# A nanobody interface with a winged helix-turn-helix regulator

The target is a winged helix-turn-helix transcriptional regulator from *Pyramidobacter porci*.

Target sequence: MEHLVLFKALADGTRLKIVRLLLEHRRCVRALARELELSEAAVSQHLKVLREADIVIGQRRGYFMHYDVDRRTLQDLARGIGDLGAVGRACPPDERSCPNAGARCRSDFSTDDGRETKEERQ

Starting nanobody, numbered sequentially rather than by an antibody scheme: QVQLVESGGGSVQPGESLRLSCQASGRDFGGRLMAWYRQAPGKQRELVARIYRTGLTFYGDSAWGRFTISRDNTRNTVYLQMTSLNVEDTAVYYCNGEPREFDEDDDEYDYWGRGTQVTVSS

Folding the sequences together gives this model.
């Protein structure tokens, strides 16, 4: 799955808290560390994971780097998840050893020839 | 400093395909958010597709289902495979690269190519 890095980055309670805080407004490492009661080193490690997943971007303001969430990444990921749930069913392969291979492949919604189809009668 | 050079444009008939390439010079290609934009005469520049360093993609409405964006970080190249072209796809296509870490005082956060013309006509 192309999105695995993003899922792994978000699958952490501390990183979710960081994302929520940065969605309120941008913050530097020191501010995040204070709010989360973590060391700056620990926060920097979490931010590295979020940056590498394209979730967080860094912006220098004076002597300090400030971080913010790239909302486009979250929105594009949500669309990708939605598309995954919309994938149509495939016909089972012609291998009969698999427990899920009992059903014939039918188009439940294909009736555009103007006549009753056999699939509708069945 | 990063320079982006597009190629692969040209004149084609409706229904045909083209592949655009964008060659980046510079060392930070792999960490950039890359995108294709287009601008038809008399219209605003619009997003066609973007691709994150993680491989996550997004397609604008005009490109969905017909175009594919990809990247090769070892060759510093982004591609746009366009299929089923129609007259409405006639435009100048621009490659765009956005750094994921930048100074607030930079006047320009994005890098743009000079564009490549795509013309679809009978």
């Amino acid at each position: 799955m192309e999105h695995l890095v993003l899922f792994k980055a978000l699958a952490d309670g501390t990183r979710l808290k960081i994302v929520r805080l940065l969605l309120e407004h941008r913050r530097c490492v020191r501010a995040l560390a204070r709010e989360l009661e973590l060391s700056e080193a620990a926060v920097s490690q979490h931010l590295k994971v979020l940056r590498e997943a394209d979730i967080v971007i860094g912006q220098r303001r004076g002597y300090f780097m400030h971080y913010d969430v790239d909302r486009r990444t979250l929105q594009d990921l949500a669309r990708g998840i939605g598309d995954l749930g919309a994938v149509g069913r495939a016909c089972p392969p012609d291998e009969r050893s698999c427990p899920n291979a009992g059903a014939r492949c039918r188009s439940d919604f294909s009736t555009d020839d103007g006549r009753e189809t056999k699939e509708e009668r069945q | 400093q990063v320079q982006l050079v597009e190629s692969g444009g040209g004149s084609v008939q409706p229904g045909e395909s083209l592949r655009l390439s964008c060659q980046a010079s510079g060392r930070d290609f792999g960490g950039r958010l890359m995108a294709w934009y287009r601008q038809a005469p008399g219209k605003q520049r619009e997003l066609v597709a973007r691709i994150y360093r993680t491989g996550l993609t997004f397609y604008g409405d005009s490109a969905w289902g017909r175009f594919t964006i990809s990247r090769d970080n070892t060759r510093n190249t982004v591609y746009l495979q366009m299929t089923s072209l129609n007259v409405e796809d006639t435009a100048v296509y621009y490659c765009n690269g956005e750094p994921r870490e930048f100074d607030e005082d930079d006047d320009e956060y994005d890098y743009w190519g000079r564009g490549t013309q795509v013309t679809v006509s009978s």

All structures and outcomes here are computed, with each change judged on a predicted complex and never measured in an assay.

## Contacts with target R72, D76 and R79

Round 1 makes the change F58A in the binder's CDR2, where the phenylalanine packs against the helical target residues D76 and R79. The modelled interface improves, and the variant becomes the parent sequence, on which further changes are built. Alanine touches only D76, and binder D103 loses its salt bridge to target R60. These losses do not explain the gain, although a large nonpolar ring may be a poor match for two charged neighbours.

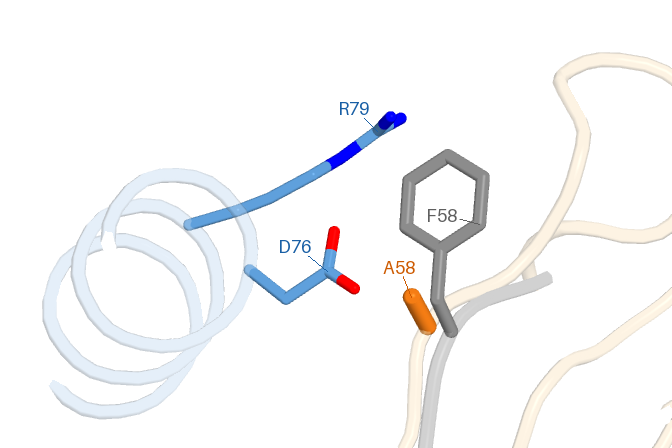
F58A beside target D76 and R79, with the old side chain in gray, the new one in orange and the target's residues in blue. The close-ups each come from a single predicted structure, whose polar contacts are dashed; the text goes by what most predictions agree on, which may be fewer bonds.

Round 2 tests E98Y in CDR3, replacing a glutamate that forms a salt bridge with target R72. The change is expected to reduce affinity sharply. No reliable binding arrangement emerges, plausibly because the bulky, neutral tyrosine cannot supply the counter-charge.

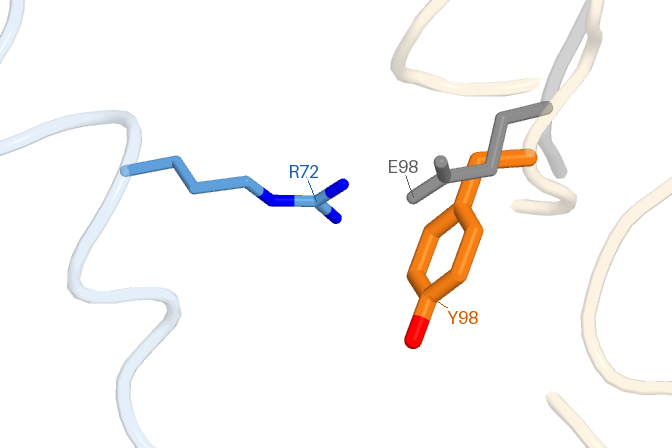
E98Y with target R72.

In round 3, R50I replaces a CDR2 arginine that lies near the like charge of target R72 and pairs with target D76. The variant is far inferior by the score and cannot be placed with confidence. The salt bridge appears to be worth more than any relief from repulsion.

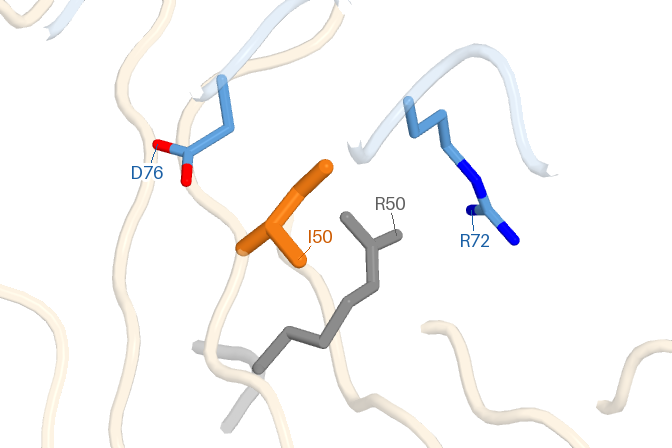
R50I with target R72 and D76.

## The tip of CDR2

Round 4 combines R53Y and L56T. Binder R53 rests against target D54 and hydrogen-bonds to it through the backbone, while binder L56 packs on target D76 and L77. The pair is predicted to be very harmful, leaving the complex poorly defined. Losing either a positive charge near an aspartate or a hydrophobic contact could be responsible.

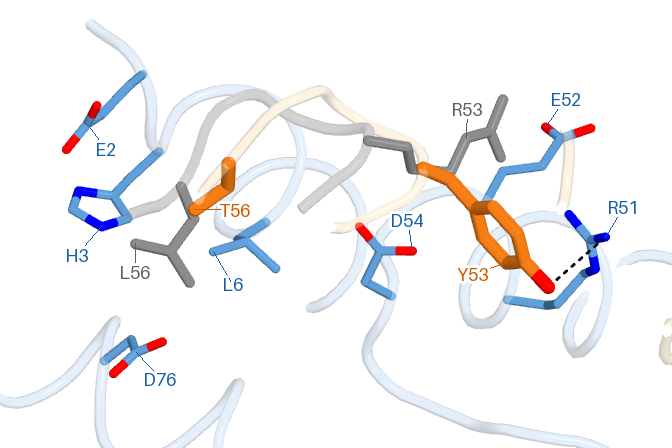
R53Y and L56T with target residues including H3, L6, D54 and D76.

Round 5 pairs R53E, at the same contact with target D54, with T54N, which replaces a threonine lying against target L6 and A53. The modelled interface deteriorates severely, and no dependable pose is found. Glutamate may repel the aspartate, and asparagine may suit the nonpolar patch poorly, but the two effects cannot be separated.

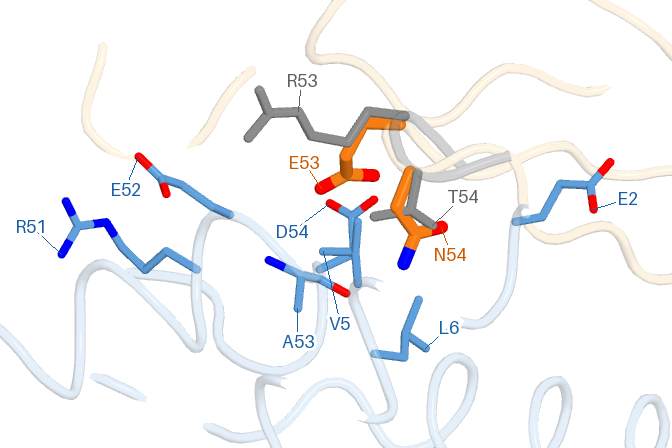
R53E and T54N laid onto the earlier design's pose, near target L6, A53 and D54.

## CDR3 along the target strand

Round 6 introduces F102I. This CDR3 phenylalanine packs on target Q59, and its main chain hydrogen-bonds to that of target G58 and R60. The change is expected to enhance affinity and enters the parent sequence alongside A58. Isoleucine makes the same contacts, so these do not account for the gain. One possibility is that its branched side chain favors the extended backbone needed to pair with a strand.

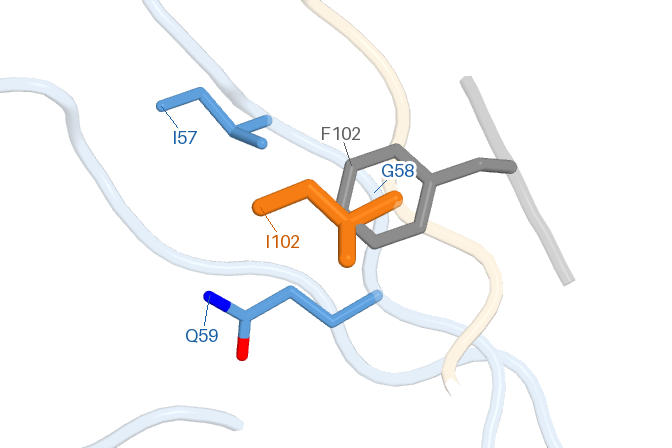
F102I beside target I57, G58 and Q59.

## CDR2 across the target helices

Round 7 examines Y52R. The binder's tyrosine packs on target D54, T73 and D76, and hydrogen-bonds to D76 and the backbone of R72 and T73. By the score, the variant is much inferior. Arginine forms salt bridges with target D54, D70 and D76, but gives up the backbone hydrogen bonds and sits close to target R72. Binder R53 also loses its packing and salt bridge with target D54. New charge pairs apparently cannot replace the tyrosine's precise fit.

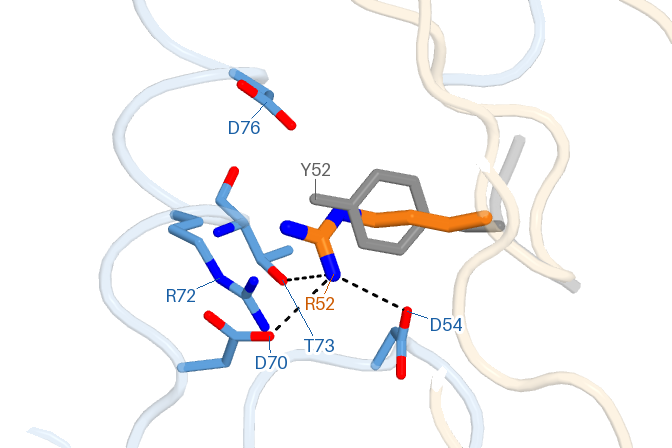
Y52R among target D54, D70, R72, T73 and D76.

R50S and Y52H come together in round 8, altering both the binder's salt bridge to target D76 and the tyrosine's network around target R72, T73 and D76. A large reduction in affinity is predicted, with no credible pose. Both replacements are shorter and may fail to reach their partners, though neither is tested alone.

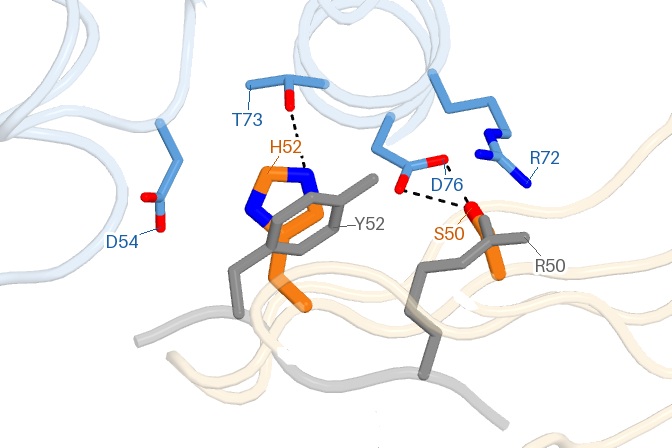
R50S and Y52H with target D54, R72, T73 and D76.

Round 9 makes Y52F, removing just the hydroxyl from the tyrosine that hydrogen-bonds to the target's R72–D76 stretch. The modelled interface deteriorates greatly, and the binder's position becomes uncertain. Since the ring remains, the hydroxyl's hydrogen bonds are probably central to this contact.

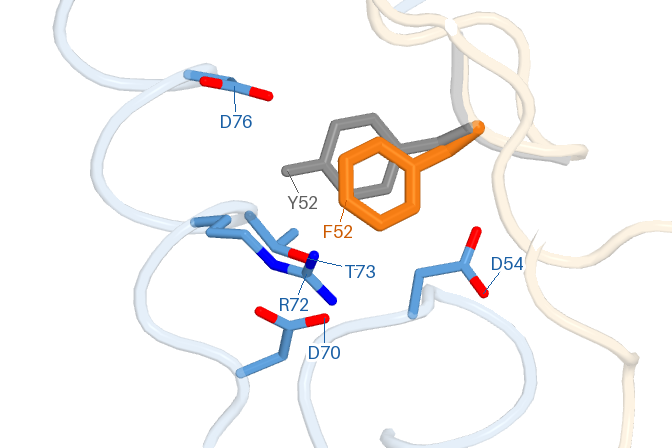
Y52F with target D54, D70, R72, T73 and D76.

In round 10, L56V shortens the binder leucine that lies against target D76 and L77. This is predicted to be strongly harmful. The binder shifts, valine touches target L6 instead, and binder Y52 loses its packing on target T73 and its hydrogen bond to the R72 backbone. A new salt bridge from binder R32 to target D70 does not compensate. Leucine's reach seems to keep CDR2 seated, which would also fit the result with threonine in round 4.

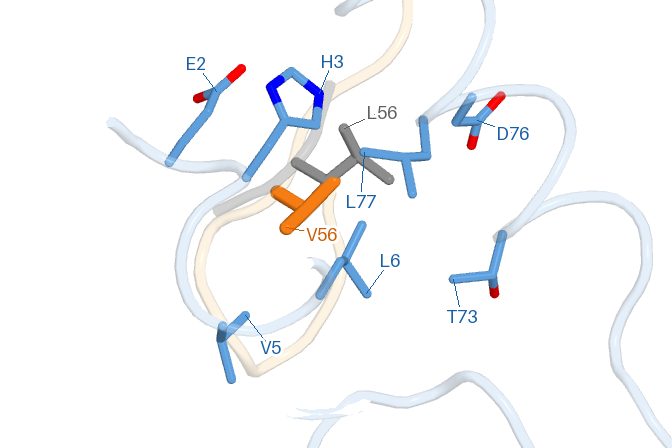
L56V with target residues including L6, T73, D76 and L77.

Round 11 joins G55L, at a CDR2 glycine with no consistent target contact, to A58H, at the alanine touching target D76. The variant is superior by the score, and both changes pass into the parent sequence. Histidine packs against and hydrogen-bonds to target D76 and R79, while L55 still makes no lasting contact. As the pose shifts, binder R32 meets target I57 and D70 and nears R72, while binder R53 and R100 each lose a contact with target D54. A polar ring plausibly suits the charged D76–R79 pair, but an effect of L55 on the loop's shape cannot be excluded.

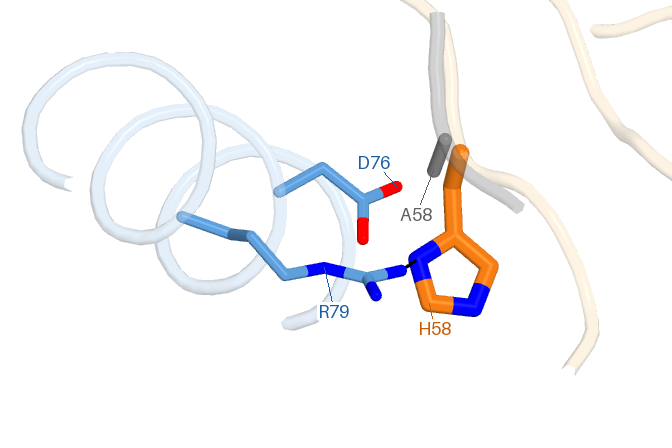
A58H beside target D76 and R79.

Round 12 tests F29S with T54V. Binder F29, in CDR1, has no persistent target contact, whereas binder T54 packs on target L6, A53 and D54 and hydrogen-bonds to D54. The pair is predicted to be harmless but brings no clear gain, so it is not kept. S29 likewise stays out of contact. Valine retains the packing and the backbone hydrogen bond, loses the hydroxyl's bond and adds contact with target V5, which may be a roughly even exchange.

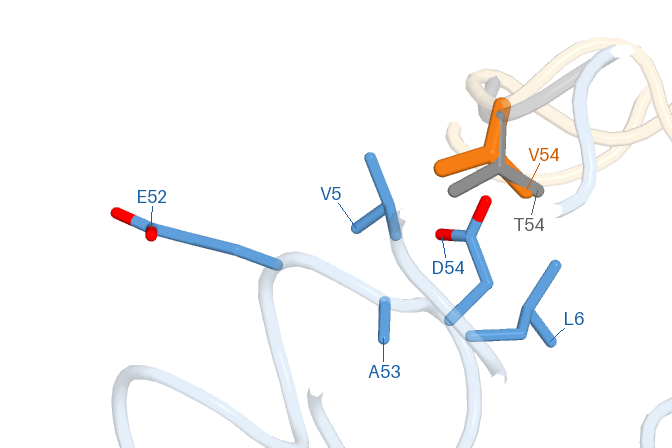
T54V with target V5, L6, E52, A53 and D54.

## The CDR2 and CDR3 sides of the interface

Round 13 combines R50G and D105S. Binder R50 now packs on target R72 while still pairing with D76, and binder D105, in CDR3, rests on target R61 and hydrogen-bonds to the backbone of G62. Affinity is expected to fall steeply, and the model finds no settled arrangement. Round 3 suggests that losing the arginine could suffice, although the serine may contribute.

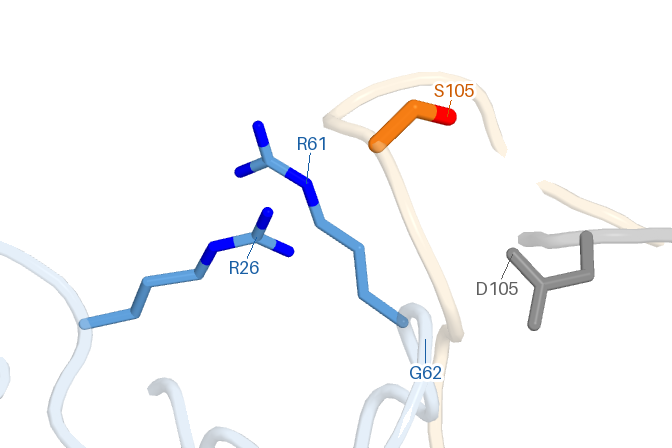
D105S laid onto the earlier design's pose, near target R26, R61 and G62.

Round 14 makes I102V, trimming a binder side chain that packs on target I57 and Q59 while its backbone pairs with G58 and R60. The modelled interface deteriorates. Valine keeps the backbone hydrogen bonds but loses the packing, so branching alone seems insufficient without isoleucine's extra length.

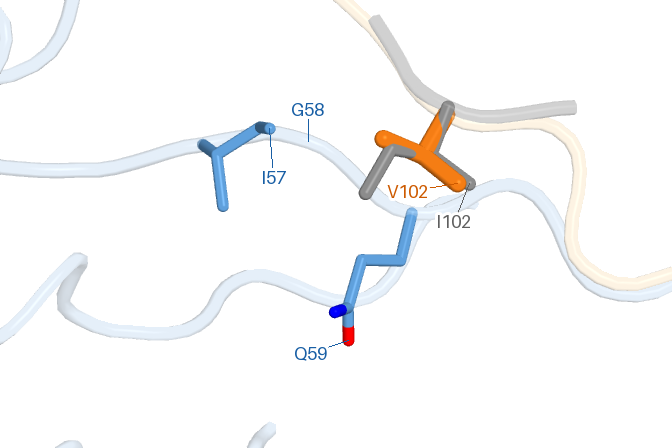
I102V beside target I57, G58 and Q59.

Round 15 tries R50F, putting an aromatic ring in place of the binder arginine that contacts target R72 and D76. The result is far inferior by the score, with no trustworthy pose. A ring could in principle stack on R72 but cannot form a salt bridge with D76, which again points to the importance of the charge.

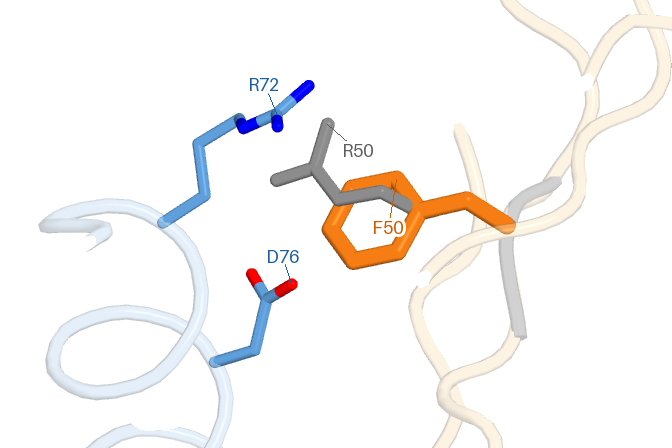
R50F laid onto the earlier design's pose, with target R72 and D76.

In round 16, H58Q replaces the binder histidine that packs on and hydrogen-bonds to target D76 and R79. The change is predicted to be very harmful, and the complex is no longer modelled confidently. Glutamine can also form hydrogen bonds, so the compact ring's geometry may matter. Lost contacts do not fully explain the size of the effect, since alanine served here in an earlier parent sequence.

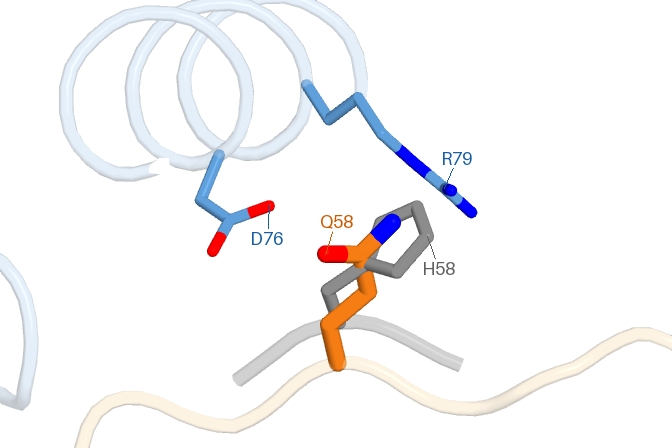
H58Q with target D76 and R79.

Round 17 introduces D105N, neutralizing the binder aspartate beside target R61 and G62. It is expected to reduce affinity. Asparagine holds no stable contact, and binder E104 loses its salt bridge to target R26 while coming to rest on R61. The negative charge probably helps hold this part of CDR3 against an arginine-rich surface.

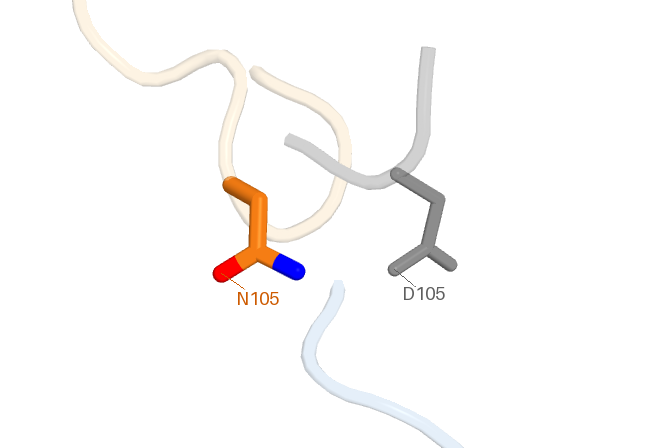
D105N, with the old binder laid onto the new pose and no target residue close enough to be drawn.

## The resulting interface

The best design overall is the parent sequence from round 11, which differs from the start by G55L, F58H and F102I. It is far superior to the starting nanobody by the score, and its interface is predicted with moderate confidence.

Final sequence: QVQLVESGGGSVQPGESLRLSCQASGRDFGGRLMAWYRQAPGKQRELVARIYRTLLTHYGDSAWGRFTISRDNTRNTVYLQMTSLNVEDTAVYYCNGEPREIDEDDDEYDYWGRGTQVTVSS

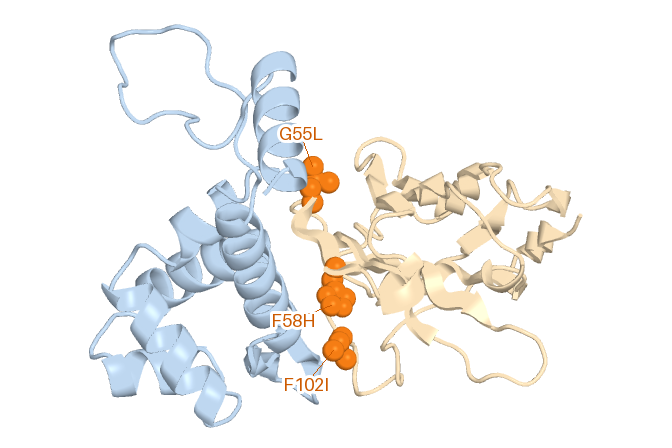
The whole final complex, with the target in pale blue, the binder in pale orange and the side chains that differ from the start as orange spheres.

Against the target's R72–R79 helix, the predictions favor arginine at binder position 50 to pair with D76, tyrosine at 52 for its ring and hydroxyl, and leucine at 56 to reach L77. Binder E98 supplies a counter-charge to target R72. Histidine is preferred at binder position 58, between target D76 and R79, though its gain was seen only together with L55. Binder position 54 appears to accept threonine or valine against target L6 and A53, while R53 is best retained, having been replaced only in unfavorable pairs.

Along the target's I57–R61 strand, the predictions favor CDR3 backbone pairing, with isoleucine at binder position 102 and acidic residues at 101, 104 and 105 near target R60, R26 and R61. They argue against removing the charge at binder positions 50, 98 or 105, shortening the aliphatic side chains at 56 or 102, placing glutamine at 58, or giving up the hydrogen bonds of Y52, even in exchange for new salt bridges.